Biochemist: The target is an LRRNT domain-containing protein from Dreissena polymorpha: MFIACTSACSTPCVCIEDKATCRTPDPNGLVLGDNVSEVVLYNITSSFLTKNTFSGNQQLSNIETLEIWAVDGESLGSRVFTGLSGLTYLGYHNEYTVNMVNDTFFGLGNLKELDFSMNIRLRISTFTSSMKFADLPILNKLTLTGMASFYFSNSEDANDDFFLSIIVATKRGI

The starting minibinder is: PPDFELKIEIDFNDDGSATVTLTRTDGDGVETATVLVVDLATVKEVYQAYRDLRNDSTFRRRRR

This is the structural model for those sequences.
């Protein structure tokens, strides 16, 4: 007998239709139902996102929308979104400075929208030439939000590199 | 302490350009927005517009 609550979601997740909302999930126990396409994760700490968080569960390739509300993370590490091959929207919200590496977005070949909203600050230098938009070949919207200020490099060349990376992302339509 | 929020929204248009919207929202909820279309010729103008929005005292409440 398949009762939706046993196959779709368990605590700490609540599933309504195709949307799962999870508060303080265990990365090793992130089990969602077959019909979940939208996921919201609250109260996410830096230990949650690893290269194994999403990569071990085939059902997670059906997720189209992911929104993460982090509370203490400092870094998005290497390949932490591996396994989310169906994802078209990624929202990552963190009150602290966010760092990332050049392959953080590996595996997001269908991502159309990336939303980085920061409540305190956003360090734009993380989006310098070391960030590869090649992992995001169909990205068509990037949103960056930061309270008080964005932090740019003291070097104008590094800041120019960030905006040139935006232009490189747009060239696929020419 | 933060007394404003800054937002950069980038929409990638079908013709290979990008539309960049730079928005500042102050503590009273008042928004100031600048909209630019970006190509290789304008990339430095977008950066300068961002710096002007972030750092120019004309976007802070002047004492008058």
């Amino acid at each position: 007998m398949f009762i939706a609550c046993t196959s779709a979601c368990s605590t700490p997740c609540v599933c309504i239709e195709d949307k799962a909302t999870c508060r303080t999930p265990d990365p090793n126990g992130l089990v969602l139902g077959d019909n979940v396409s939208e996921v919201v994760l609250y109260n996410i700490t830096s230990s949650f996102l690893t290269k194994n968080t999403f990569s071990g569960n085939q059902q997670l390739s059906n997720i189209e929308t992911l929104e993460i509300w982090a509370v203490d993370g400092e870094s998005l590490g290497s390949r932490v979104f591996t396994g989310l091959s169906g994802l078209t929207y990624l929202g990552y919200h963190n009150e602290y400075t966010v760092n990332m590496v050049n392959d953080t977005f590996f595996g997001l070949g269908n991502l159309k929208e990336l939303d980085f909203s920061m409540n305190i600050r956003l360090r734009i230098s993380t989006f310098t030439s070391s960030m590869k938009f090649a992992d995001l070949p169909i990205l068509n919207k990037l949103t960056l939000t930061g309270m008080a200020s964005f932090y740019f490099s003291n070097s104008e060349d590094a800041n120019d590199d960030f905006f040139l990376s935006i232009i490189v992302a747009t060239k696929r339509g020419i | 302490p933060p007394d404003f929020e800054l937002k950069i929204e980038i929409d990638f248009n079908d013709d290979g350009s990008a539309t960049v919207t730079l928005t500042r929202t102050d503590g009273d909820g008042v928004e100031t927005a600048t909209v630019l279309v970006v190509d290789l010729a304008t990339v430095k103008e977008v950066y300068q517009a961002y710096r002007d929005l972030r750092n120019d005292s004309t976007f802070r409440r002047r004492r008058r």

Structural biologist: Every structure and binding outcome here comes from prediction rather than measurement.

Biochemist: Is complex formation favoured or disfavoured by F4L+I10M in the binder?

Structural biologist: Disfavoured, by prediction, so the starting design remains the current lead. Loop position 4 and first-strand position 10 both stay hydrophobic. Neither design docks convincingly, so contacts cannot explain the difference.

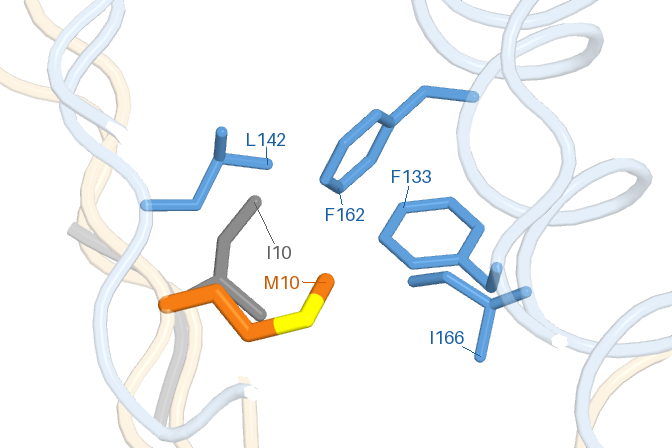
I10M near target L142, F162 and I166, with the old side chain gray, the new one orange and target residues blue. Here and below, any dashes link polar atoms that lie close in one sampled model; the discussion ignores those that don't recur across predictions.

Biochemist: Will D14F+Y50F let the binder engage the target more strongly?

Structural biologist: No, less strongly in the prediction. A loop loses a charge and the first helix a hydroxyl, but the binder's placement remains too uncertain to interpret.

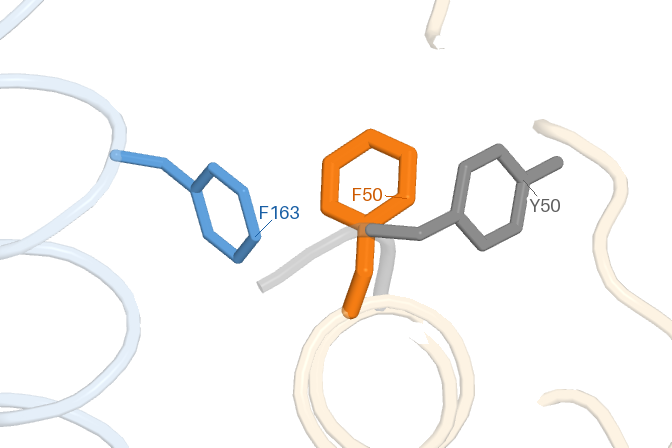
Y50F near target F163, with the old binder laid onto the new pose.

Biochemist: Does binding get worse or better with L40K+V43N?

Structural biologist: Better, the prediction says, and this becomes the current lead. A credible pose emerges: on the binder's first helix, N43 rests against target F163 and L164, while K40 only grazes that leucine. Both positions turn polar together, so neither earns sole credit.

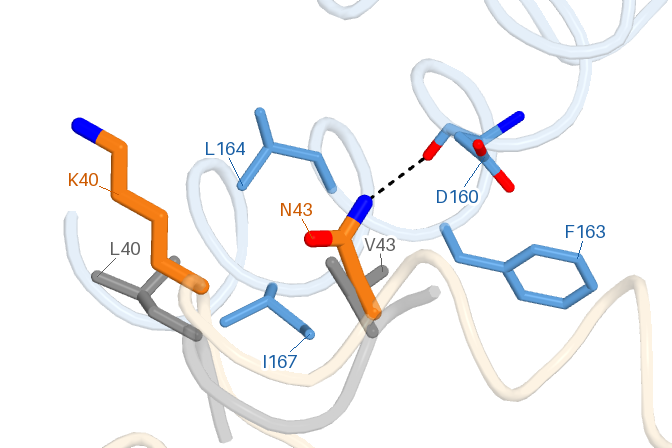
V43N and L40K beside target D160, F163, L164 and I167.

Biochemist: What does D11Y+V46A do to the strength of the complex?

Structural biologist: It is predicted to strengthen it greatly, and both mutations carry forward. On the first strand, Y11 keeps the aspartate's contact with target K141 and adds a hydrogen bond to it. The smaller A46 in the helix still meets target F163. Elsewhere, binder D3 gains a hydrogen bond to target S149 and binder F12 reaches target I167, though some other contacts go. Either mutation could drive the gain.

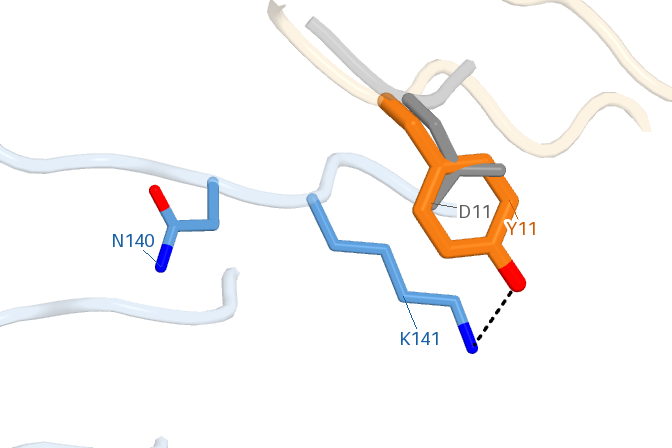
D11Y beside target N140 and K141.

Biochemist: Estimate whether F12K+A18R improves, impairs or maintains binding.

Structural biologist: I expect it to impair binding severely. Binder F12, on the first strand, nestles among target L139, L142, I166 and I167; lysine retains only the contacts with target N140. On the second strand, R18 trades packing against target I167 for contacts including hydrogen bonds to the target backbone, and the pose shifts. Charged side chains probably suit this hydrophobic patch poorly.

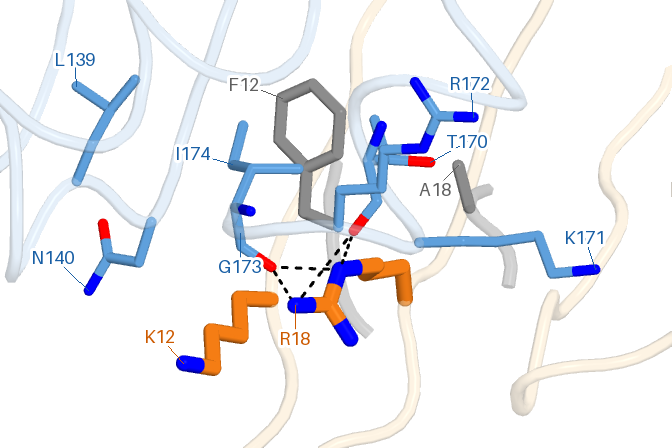
F12K and A18R with target L139, N140, T170 and I174.

Biochemist: Does L6H+E9V favour or disfavour complex formation?

Structural biologist: It strongly disfavours it in the model. Both sit on the first strand. H6 keeps the backbone hydrogen bond with target G146, but valine cannot make E9's salt bridge to target K141. Binder D3 also loses its hold on target M147 and S149. Either loss may contribute.

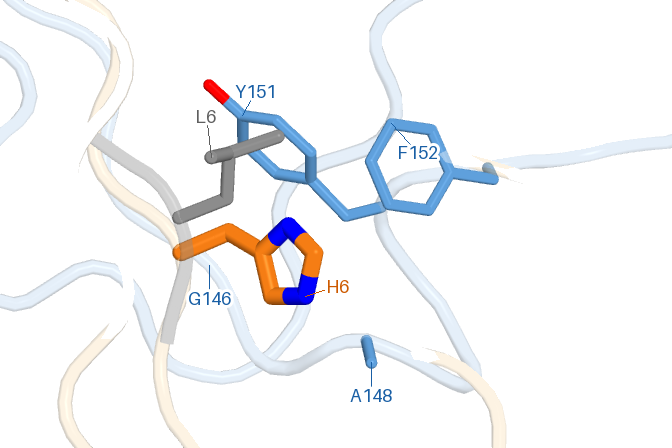
L6H near target G146, Y151 and F152.

Biochemist: Will A18D+R63E make the binder engage more strongly?

Structural biologist: No, far less strongly, by prediction. The pose shifts, and binder positions 18 and 12 both lose their packing against target I167. Position 63, in the second helix, has no lasting contact either way, so I suspect the cost of placing a carboxylate beside a hydrophobic surface.

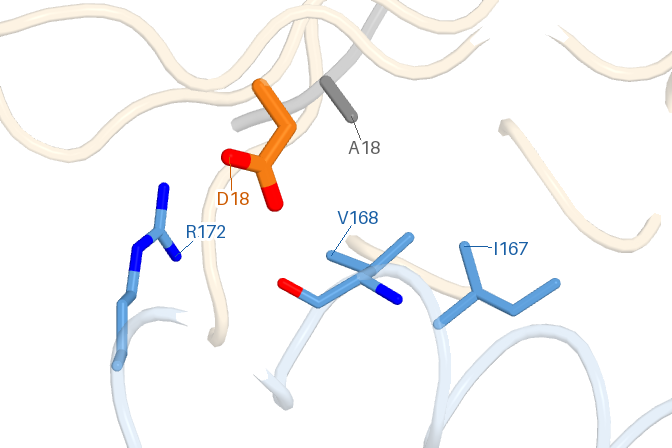
A18D near target I167, V168 and R172.

Biochemist: Is binding worse or better with E5D+A18G?

Structural biologist: Predicted binding is much worse. On the first strand, E5 lies against target T145 and M147, contacts the shorter aspartate loses. Without alanine's methyl, G18 hardly reaches target I167, and the pose shifts. Both shortenings plausibly remove useful packing.

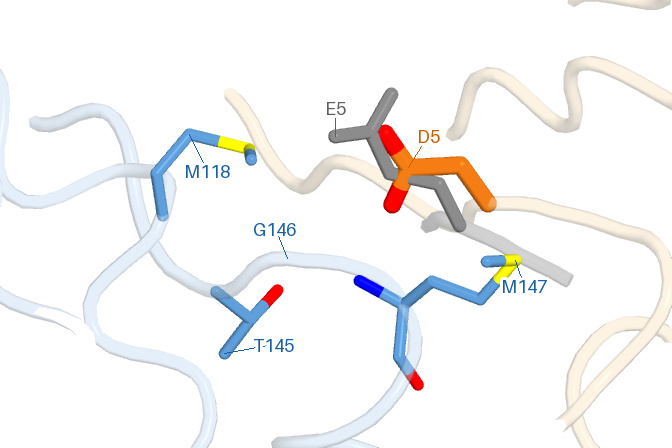
E5D beside target T145, G146 and M147.

Biochemist: How does Y11A+A18S affect the strength of the complex?

Structural biologist: It weakens the modelled complex sharply. A11 loses the tyrosine's hydrogen bond and most of its contact with target K141, and binder K44 loses a salt bridge to target D160. S18 still meets target I167, which points toward the missing tyrosine without clearing the serine.

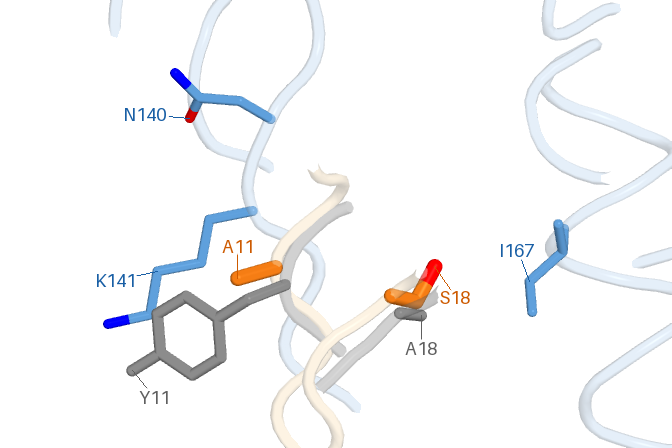
Y11A and A18S with target N140, K141 and I167.

Biochemist: Would you expect Y47E+R51Y to improve, impair or maintain binding?

Structural biologist: I expect it to impair binding. In the first helix, Y47 lies across target N159, D160, F162 and F163. Glutamate keeps only the D160 contact and brings its charge near target D161, where repulsion is likely. Binder position 51 loses its faint contact with target D157.

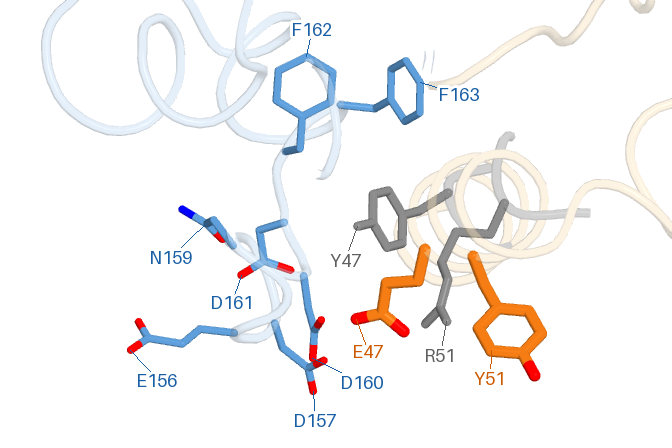
Y47E and R51Y near target D157, D160, D161 and F163.

Biochemist: Is complex formation favoured or disfavoured by L6S+F12H?

Structural biologist: Heavily disfavoured in the prediction, with no reliable docking left. Two hydrophobic side chains on the first strand become more polar. Losing binder F12's fit against target L139, L142 and I167 is a plausible cause, though L6S may share the blame.

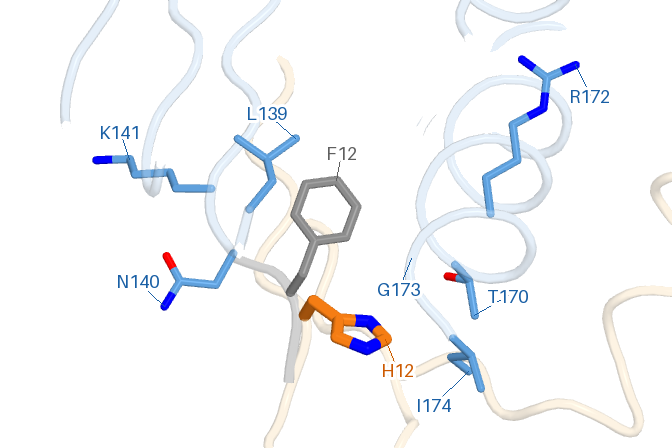
F12H near target L139, N140, K141 and T170.

Biochemist: Will D3S+V38K let the binder engage more strongly?

Structural biologist: Yes, more strongly by prediction, making this the current lead. Both loop positions actually touch less: S3 loses the hydrogen bonds to target S149, and K38 leaves target I167 and just brushes target L164. However, binder I8, I10 and V37 now close around target F163, so the benefit may be indirect.

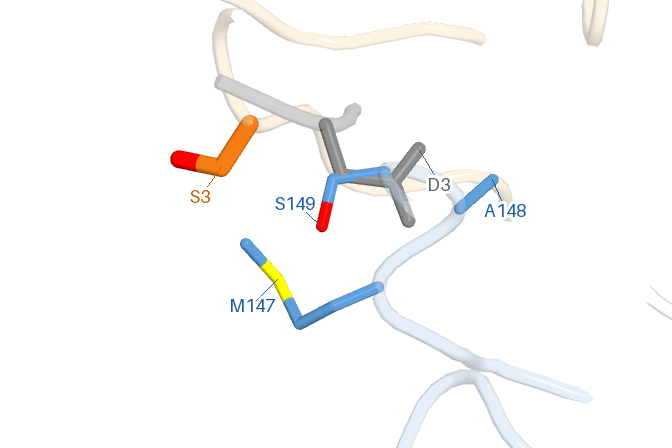
D3S beside target M147, A148 and S149.

Biochemist: Can you tell me whether binding gets worse or better with Y50R+D56S?

Structural biologist: Much worse, the model suggests. Binder Y50 rests on target I124, whereas arginine lies against target F152 and F163, perhaps an unwelcome charge amid hydrophobic packing. Loop position 56 has no stable contact before or after.

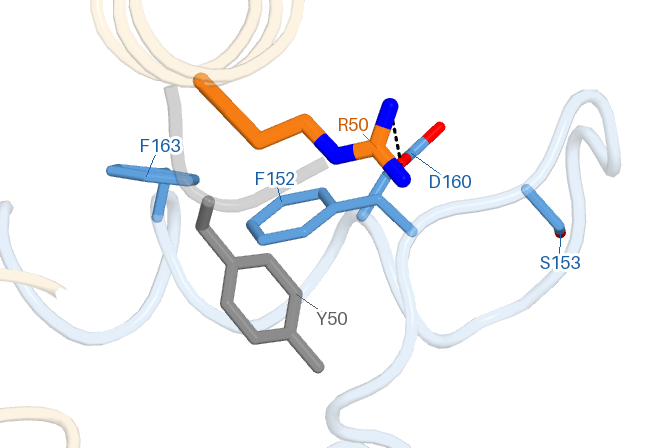
Y50R near target F152 and F163, with the old binder laid onto the new pose.

Biochemist: What does T34I+R62S do to the strength of the complex?

Structural biologist: It is predicted to weaken it greatly, leaving no trustworthy pose. Neither T34 on the binder's third strand nor R62 on its second helix consistently touches the target in the current lead, so the contacts do not explain this.

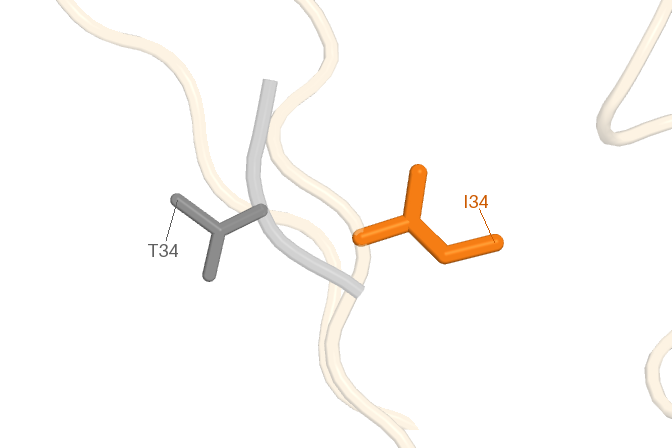
T34I, with no target residue close enough to draw.

Biochemist: Estimate whether N43Q+R51N improves, impairs or maintains binding.

Structural biologist: It likely impairs it, by a large predicted margin. Binder N43 hydrogen-bonds to the backbone of target D160, F163 and L164. Glutamine, one methylene longer, packs there without those bonds, suggesting that reach matters. N51 also forfeits the salt bridge to target D157, and the pose shifts.

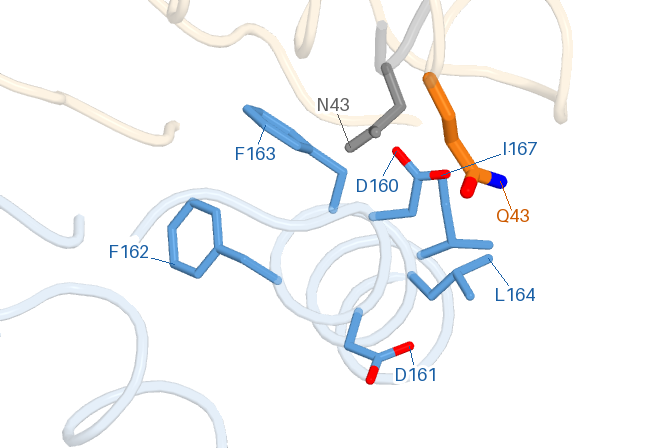
N43Q beside target D160, F163, L164 and I167.

Biochemist: Does Y50M+D56E favour or disfavour the complex?

Structural biologist: It disfavours it in the model. Methionine loses the tyrosine's contact with target I124 and only skims target F163, while binder position 56 still has no steady partner. Arginine loses that I124 contact too, so the ring's fit may matter.

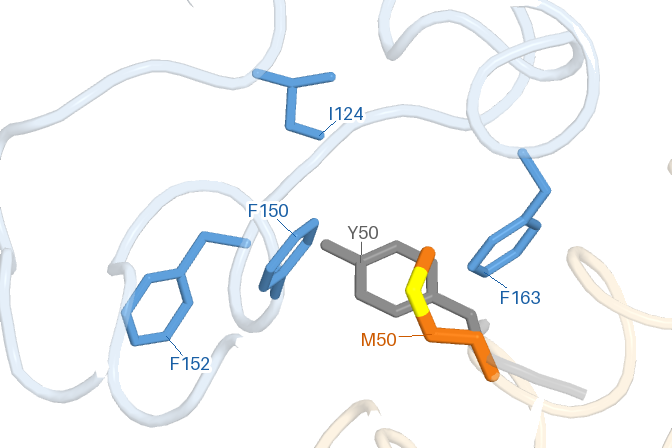
Y50M near target I124, F152 and F163.

Biochemist: Will G16T+R51L let the binder engage more strongly?

Structural biologist: No, far less strongly, and in a different predicted pose. Second-strand position 16 moves from near target I167 to near target F152. Binder L51 meets target I167 instead of pairing with target D157. Either the lost charge or the bulk replacing glycine could prompt the rearrangement.

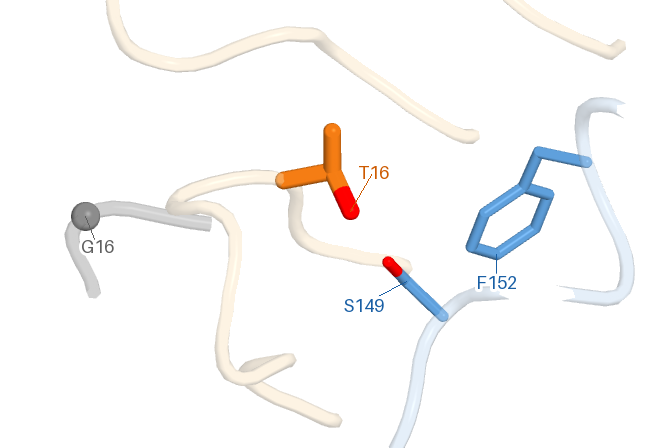
G16T near target S149 and F152, with the old binder laid onto the new pose.

Biochemist: Does binding get worse or better with the L6Q+K38W mutant?

Structural biologist: Much worse, by prediction. W38 gains packing against target F163, I166 and I167, but the pose shifts, and binder positions 6 and 4 lose their backbone hydrogen bonds with target G146 and A148. Extra hydrophobic contact apparently fails to make up for disrupted strand pairing.

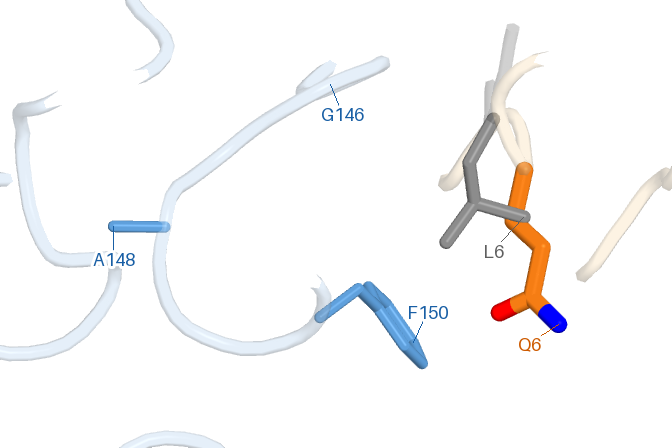
L6Q near target G146, A148 and F150.

Biochemist: Which design comes out best overall?

Structural biologist: The one carrying D3S+D11Y+V38K+L40K+V43N+V46A. It has a confidently modelled interface and is predicted to bind far better than the start: PPSFELKIEIYFNDDGSATVTLTRTDGDGVETATVLVKDKATNKEAYQAYRDLRNDSTFRRRRR

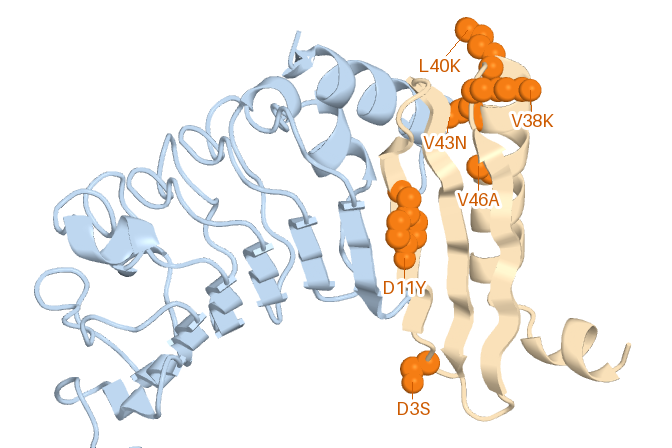
The whole final complex, with the target pale blue, the binder pale orange and side chains that differ from the start as orange spheres.

Biochemist: What does this target want from a binder?

Structural biologist: The predictions favour strand pairing, with the backbone of binder F4, L6, I8, I10 and F12 bonded to target A148, G146, L144, L142 and N140, respectively. Along that strand, they favour glutamate at 9 and tyrosine at 11 to hold target K141, and phenylalanine at 12 for the hydrophobic patch around target L142 and I167. Alanine suits position 18 beside that patch, while nonpolar binder I8, I10, V20, V37 and A46 surround target F163.

On the binder's first helix, they favour asparagine at 43 for bonding to the target backbone, tyrosines at 47 and 50 for packing, and positive K44 and R51 opposite target D160 and D157.

They argue against charges at binder positions 12, 18 and 50, an acid at 47, and added bulk that comes at the expense of strand pairing. Because the mutations come in pairs, each single-position preference remains an inference.